# Substitutions in a nanobody against a pyridoxamine 5'-phosphate oxidase domain

The target is a pyridoxamine 5'-phosphate oxidase N-terminal domain-containing protein from Gammaproteobacteria.

Target sequence: MTTNRQEVLQNRLGPEIQELKAQCKTVMLATVGEDGNPNVSYAPFAINNGEYQVFISTIARHARNLQEVPKVSLMLIEDESQSRQIFARRRLSFDAVARVVERESEEWHSGVEALKARHGALMDELSRMKDFHLFSFKPSQGLFVKGFGQAFQVSNDDLVSFVHLVEGHQE

Starting nanobody, numbered sequentially: EVQLVESGGGLVQAGGSLRLFCAASGFTISDYKMAWLRQAPGKRREWVALINRSGRTFYADSVKDRFTISRDNAKNTVSLQMNSLKPEDTAIYFCARKEALFYTLWGQGTQVTVSS

A model of the two together, with the target as the first chain:
Amino acid sequence: MTTNRQEVLQNRLGPEIQELKAQCKTVMLATVGEDGNPNVSYAPFAINNGEYQVFISTIARHARNLQEVPKVSLMLIEDESQSRQIFARRRLSFDAVARVVERESEEWHSGVEALKARHGALMDELSRMKDFHLFSFKPSQGLFVKGFGQAFQVSNDDLVSFVHLVEGHQE
Amino acid sequence: EVQLVESGGGLVQAGGSLRLFCAASGFTISDYKMAWLRQAPGKRREWVALINRSGRTFYADSVKDRFTISRDNAKNTVSLQMNSLKPEDTAIYFCARKEALFYTLWGQGTQVTVSS
Repeated sequence: MTTNRQEVLQNRLGPEIQELKAQCKTVMLATVGEDGNPNVSYAPFAINNGEYQVFISTIARHARNLQEVPKVSLMLIEDESQSRQIFARRRLSFDAVARVVERESEEWHSGVEALKARHGALMDELSRMKDFHLFSFKPSQGLFVKGFGQAFQVSNDDLVSFVHLVEGHQE
Repeated sequence: EVQLVESGGGLVQAGGSLRLFCAASGFTISDYKMAWLRQAPGKRREWVALINRSGRTFYADSVKDRFTISRDNAKNTVSLQMNSLKPEDTAIYFCARKEALFYTLWGQGTQVTVSS
């Protein structure tokens, strides 16, 4: 193993993970309603104190789902136009637990400002709308994929585990 | 008076089991989503389990298949059966009532300590 190989892996992949986070302006969301039906959507996001934050309206299905079931799967994925291999697009996904940040709290203001810094002044208008709420997603475990046979388990701290994945085509 | 009171916490060895209870007064629990959350030292309060008005249950991945939330409408209580406990389950456990996005009522919490 072991610790030295983990350090080498982290030094190589850590910057790539941070680059993907910076390049993606939106995050894909998989939510479920209380009936168990899945829903896929997306939202602009910002990272605030290690959590992914989105500002979404309760009119939209993903927010209604999160009211009922505070579980979400998140995915950051490279744009198709930048993909070298469409069957293995570079991506980061993880499971997360959702919580709502109380409006006008210190954290709410920090999150709205982080979103405004990334996505612009429309946030001023949205932050005044009572149906929009700040959701914070705390990641648990995830997966970083950069190609065929190149999938790596990732912790909530972006620490990459050495994972020998037995996948790919068997001939 | 509208309140939630947790009980059943304590010290337990790793691998052991514990059952928490939450007694509600002043309202009917089956009219609301009810949840258990926990807070470990130095950490944010995190969601553990939820039972909705129809009785469907949902769990955080960290406790799925080990914890079971249930509701007793006759006693107006919610409980949390915790099996295969791990040291990382050590926390203050809170019962809460949820309406739409927000937890609108909290209990005082009950301490669970899991020793190795």

All structures and binding effects here are computed, not measured.

## Step 1: K33N+K98M+A100K+L101Y

The starting nanobody is the first reference. Its Lys33 and Lys98 hydrogen-bond to the backbone of target Gln67, and Lys33 also pairs with target Glu68. In CDR3, Ala100 grazes Gln67, while Leu101 rests against the target's Thr58, Gln67, Val100, His133 and Phe135.

The variant is predicted to bind far more weakly, with no reliable placement on the target. Losing both lysines or crowding Leu101's site could be responsible.

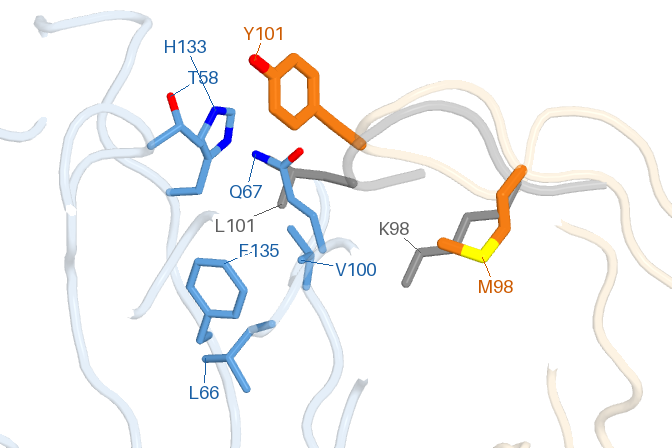
L101Y and K98M overlaid on the reference pose near target Gln67, Val100 and Phe135, with old side chains gray, new ones orange and target residues blue. The close-ups each come from a single predicted structure, whose polar contacts are dashed; a bond that most other predictions lack is treated as absent in the text.

## Step 2: L50F+F58M+L101W+F102R

In CDR2, Leu50 brushes target Glu68, and Phe58 lies against target Glu34 and Val69. In CDR3, Leu101 and Phe102 share target Val100.

The calculation strongly disfavors this set and finds no convincing pose. Tryptophan may be too bulky and arginine too polar beside Val100, though neither is tested alone.

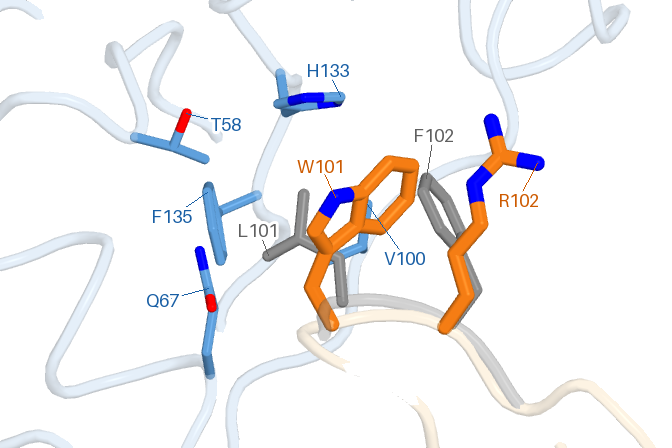
L101W and F102R overlaid on the reference pose near target Val100, His133 and Phe135.

## Step 3: Y59W+A100L

Tyr59 in CDR2 hydrogen-bonds through its backbone to target Lys71, and Ala100 only skims target Gln67.

This pair comes out behind in the prediction. Both contacts persist, but the larger side chains add none. The binder's Arg56 gains a hydrogen bond to the target's Asp35 backbone, while its Arg44 loses Glu51 and its Phe58 loses Glu34, suggesting a small, unhelpful shift.

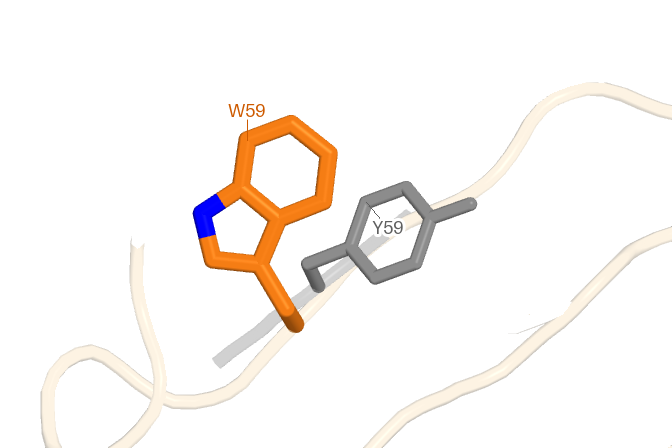
Y59W, with no target residue close enough to be drawn.

## Step 4: N52S+R56K

Both CDR2 residues hydrogen-bond to target Glu34, with Arg56 reaching its backbone.

The variant is predicted to bind more tightly and becomes the reference. Lys56 keeps the backbone bond, while Ser52 touches Glu34 only lightly. The binder's Lys33 switches its salt bridge from Glu68 to Glu34, and its Arg44 loses Glu51. The smaller serine may give Lys33 access to Glu34, although the substitutions are not separated.

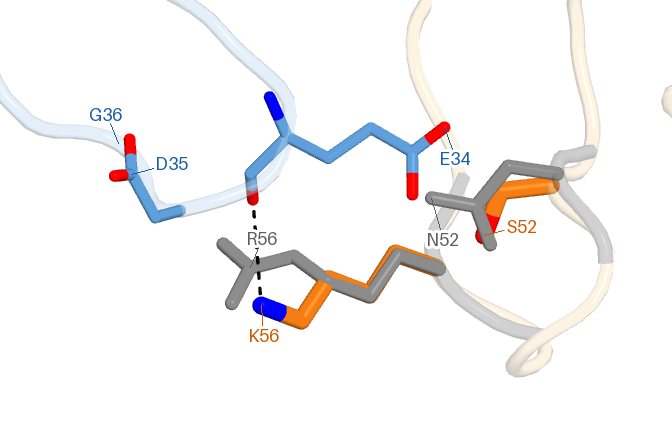
R56K and N52S beside target Glu34, Asp35 and Gly36.

## Step 5: S52L+F102L

Ser52 sits at the edge of target Glu34, and Phe102 covers target Val100.

The prediction puts this variant far behind. Leu52 presses against Glu34, and the binder's Lys33 returns to Glu68. Leu102 makes no lasting contact. Binder Phe58 trades Glu34 for Lys71, Lys56 gains a bond to the Asp35 backbone, and Leu101 leaves Thr58. Displacing the Glu34 salt bridge and uncovering Val100 are both plausible costs.

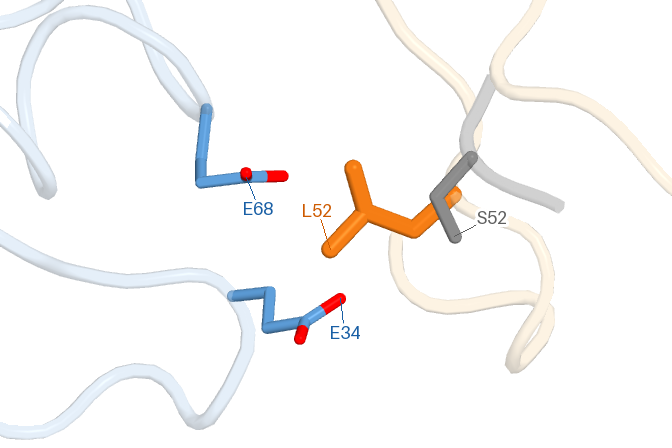
S52L beside target Glu34 and Glu68.

## Step 6: K33L+L50H+K98W+A100Q

Lys33 pairs with target Glu34 and, like Lys98, hydrogen-bonds to the target's Gln67 backbone. Leu50 lightly touches target Glu68 and Pro70, and Ala100 grazes Gln67.

Much weaker binding is predicted, and no dependable pose emerges. As in step 1, both lysines are gone, which hints that this acidic surface needs their positive charge.

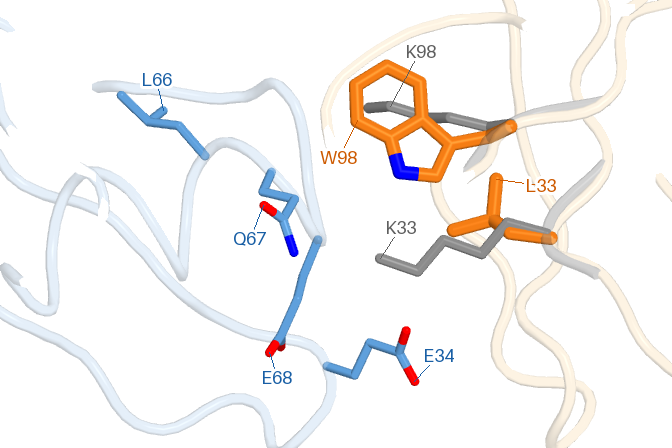
K98W and K33L overlaid on the reference pose near target Glu34, Gln67 and Glu68.

## Step 7: S54L+F58L+Y59W+A100G

In CDR2, Ser54 brushes target Glu34, Phe58 spans target Glu34 and Val69, and Tyr59's backbone bonds to target Lys71. Ala100 skims target Gln67.

The combination is heavily disfavored by the calculation. Trp59 and Gly100 preserve the old contacts, but Leu54 has no stable partner and Leu58 reaches only Val69. Leucine may be a poor stand-in for a flat ring that also covers Glu34.

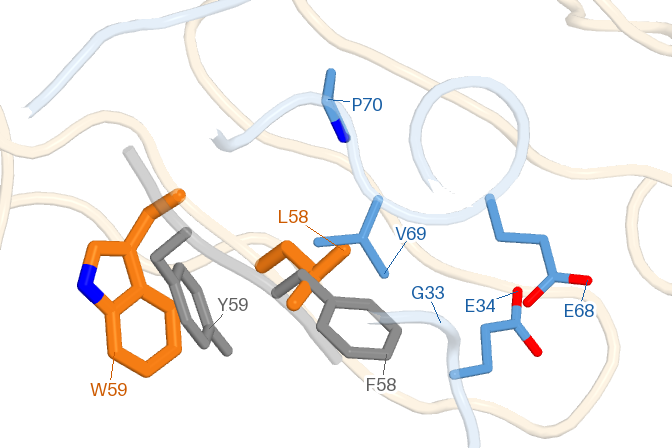
F58L and Y59W with target Glu34, Val69 and Pro70.

## Step 8: S52L+F58Y

Ser52 and Phe58 both border target Glu34, and the ring also meets target Val69.

This variant falls far behind in the prediction. Tyr58 contacts Val69 and Lys71 but leaves Glu34, against which Leu52 now lies. The binder's Asp61 gains a hydrogen bond to target Ser140, while its Leu101 loses Thr58. Lys33 again swaps Glu34 for Glu68, as in step 5, suggesting that Leu52 obstructs the salt bridge.

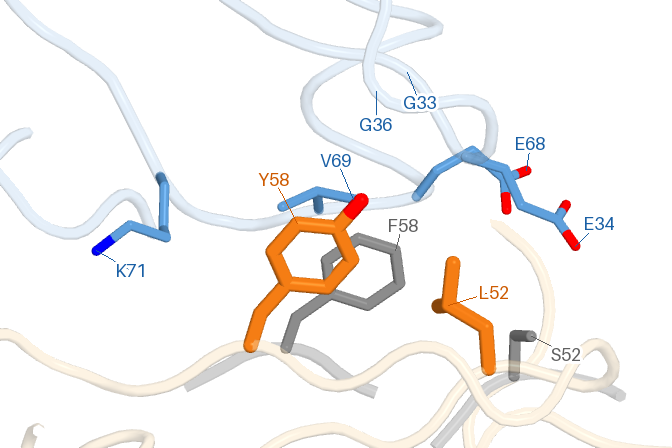
F58Y and S52L among target Glu34, Glu68, Val69 and Lys71.

## Step 9: S52L+R53K+A100L+Y103F

Ser52 and Ala100 lightly touch target Glu34 and Gln67, respectively. Arg53 in CDR2 and Tyr103 in CDR3 have no persistent partners.

The variant is predicted to bind much more weakly and cannot be placed with confidence. Leu52 and Leu100 have each appeared in disfavored variants, so added bulk is a reasonable suspect.

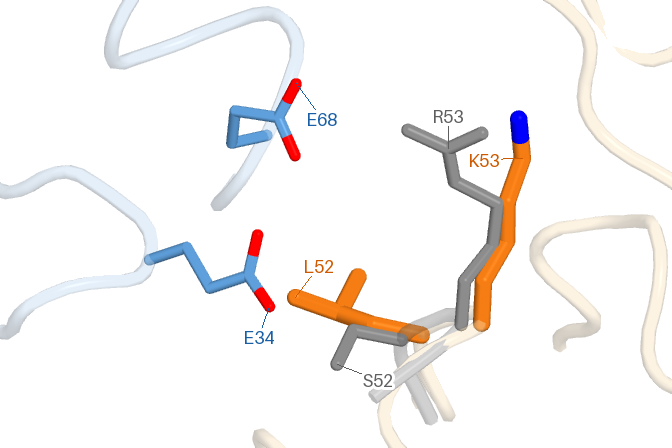
S52L and R53K with target Glu34 and Glu68.

## Step 10: R53K+A100G

Arg53 makes no lasting contact, and Ala100 merely grazes target Gln67.

Predicted binding is essentially unchanged, so the reference stays. Lys53 also lacks a partner, and Gly100 still skims Gln67. Both substitutions seem tolerated, which points to the other changes in steps 7 and 9.

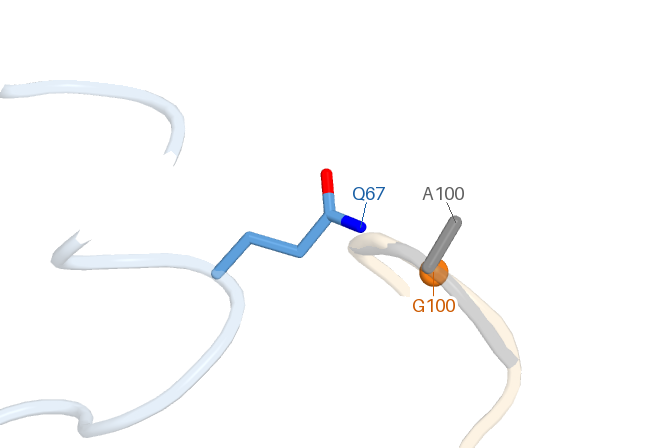
A100G beside target Gln67.

## Step 11: F58Q+F102Y

Phe58 rests on target Glu34 and Val69, and Phe102 on target Val100.

The calculation disfavors the pair by a wide margin. Tyr102 keeps Val100 and adds packing and a hydrogen bond with target His133, but Gln58 retains only Val69. The binder's Lys33 and Lys56 lose their bonds to the Gln67 and Glu34 backbones. The new hydrogen bond apparently cannot offset these losses.

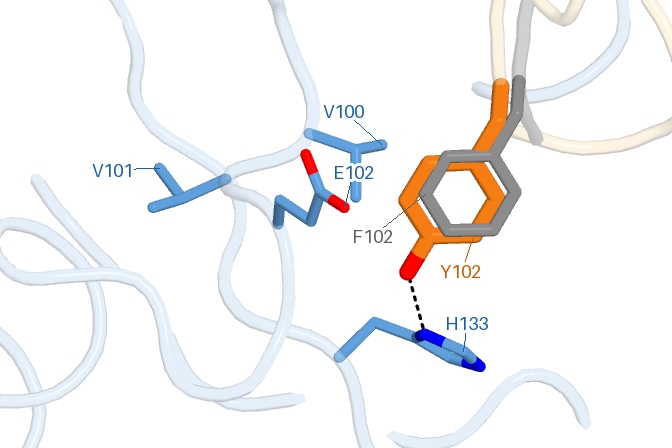
F102Y near target Val100, Glu102 and His133.

## Step 12: F58E+F102L

These substitutions replace the ring on target Glu34 and Val69 and the ring on target Val100.

Binding is predicted to be far weaker, with no credible pose. Glu58 would bring negative charge near Glu34, and Leu102 failed to hold Val100 in step 5, so both may contribute.

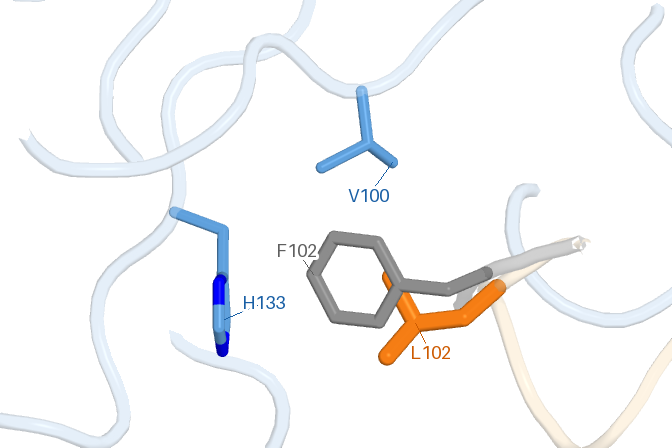
F102L overlaid on the reference pose near target Val100 and His133.

## Step 13: I29V+K33R+E99D+A100G

In CDR1, Lys33 pairs with target Glu34 and bonds to the target's Gln67 backbone. Ile29, also in CDR1, and Glu99 in CDR3 have no lasting contacts, while Ala100 brushes Gln67.

This set comes out ahead in the prediction and becomes the reference. Arg33 keeps the Glu34 salt bridge and lies against Glu68, giving up the Gln67 bond. Val29 and Asp99 stay without partners, and Gly100 still grazes Gln67. The binder's Glu46 loses its salt bridge to Lys138, and its Leu101 loses Phe135. Arginine's broad charged group may suit the paired glutamates, but its contribution is not isolated.

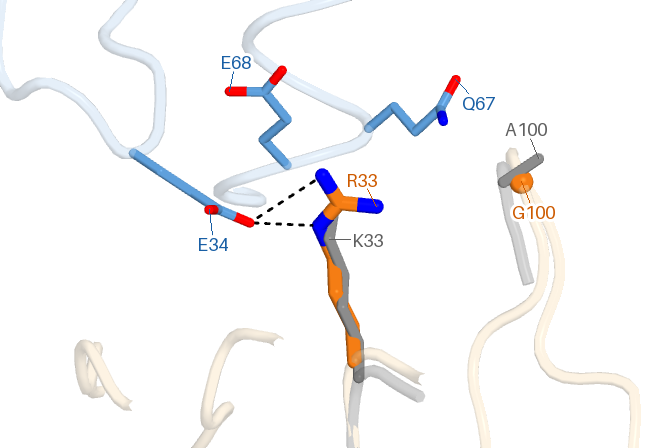
K33R and A100G beside target Glu34, Gln67 and Glu68.

## Step 14: S52I+F58G

In the new reference, Ser52 nestles against target Glu34, while Phe58 still covers Glu34 and Val69.

The prediction leaves this variant far behind. Ile52 maintains contact with Glu34, and the binder's Arg53 gains a salt bridge to it, but Gly58 holds nothing. Losing the ring's packing probably outweighs the added charge pair.

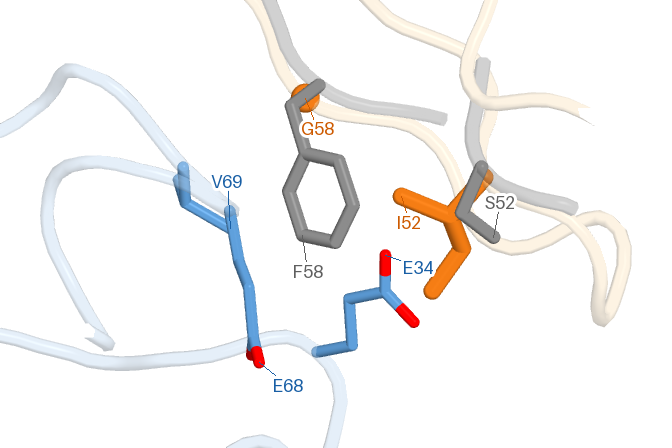
S52I and F58G near target Glu34, Glu68 and Val69.

## Step 15: R33A+K56H+F58Y+K98Y

Arg33, Lys56 and Phe58 all engage target Glu34, with Arg33 also on Glu68 and Phe58 on Val69. Lys98 bonds to the target's Gln67 backbone.

The variant is strongly disfavored by the calculation, which yields no trustworthy pose. Stripping positive charge from this acidic region is a likely cause.

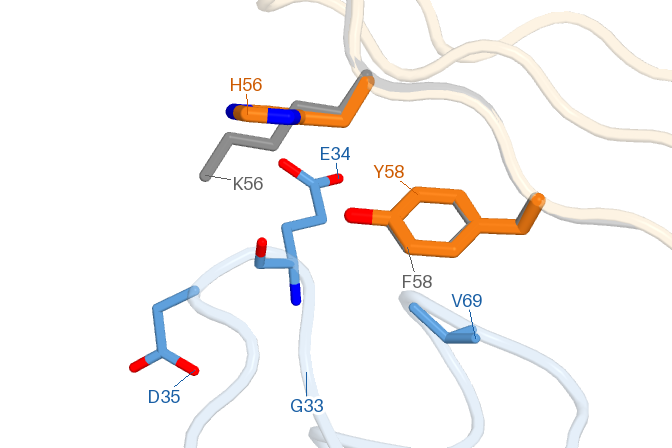
F58Y and K56H overlaid on the reference pose near target Glu34, Asp35 and Val69.

## The final design: I29V+K33R+N52S+R56K+E99D+A100G

The best design combines steps 4 and 13. It has a confidently modelled interface and is predicted to bind far more tightly than the starting nanobody.

Final sequence: EVQLVESGGGLVQAGGSLRLFCAASGFTVSDYRMAWLRQAPGKRREWVALISRSGKTFYADSVKDRFTISRDNAKNTVSLQMNSLKPEDTAIYFCARKDGLFYTLWGQGTQVTVSS

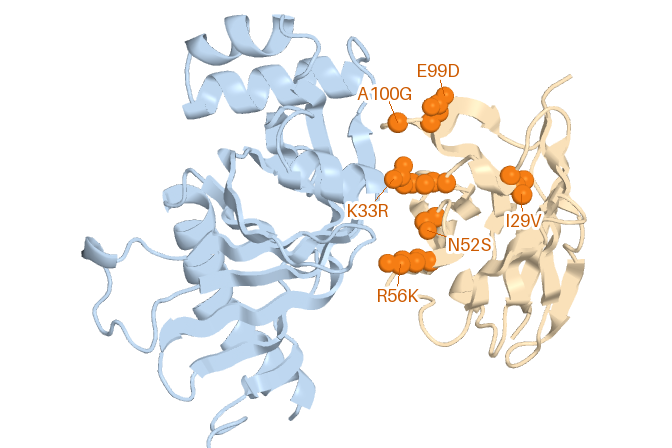
The final complex, with the target pale blue, the binder pale orange and the side chains that differ from the start as orange spheres.

## What the target wants from a binder

Around target Glu34, Gln67 and Glu68, the predictions favor positive side chains: binder Arg33 for the salt bridge, and Lys56 and Lys98 for hydrogen bonds to the target backbone. A small serine at binder position 52 fits alongside them.

The favored designs keep binder Phe58 over target Glu34 and Val69, and Leu101 and Phe102 on target Val100. In the framework, Trp47 lies on target Pro70, Lys71 and Val97, Arg44 pairs with Glu107, and Asp61 with Lys71, though none was varied.

The predictions argue against bulky hydrophobic residues at 52, anything larger than alanine at 100, neutral residues at 33 and 98, and the replacements tried for Phe58, Leu101 and Phe102. Because substitutions always came in groups, these preferences are inferences. They suggest preserving the arrangement around Glu34 before adding contacts elsewhere.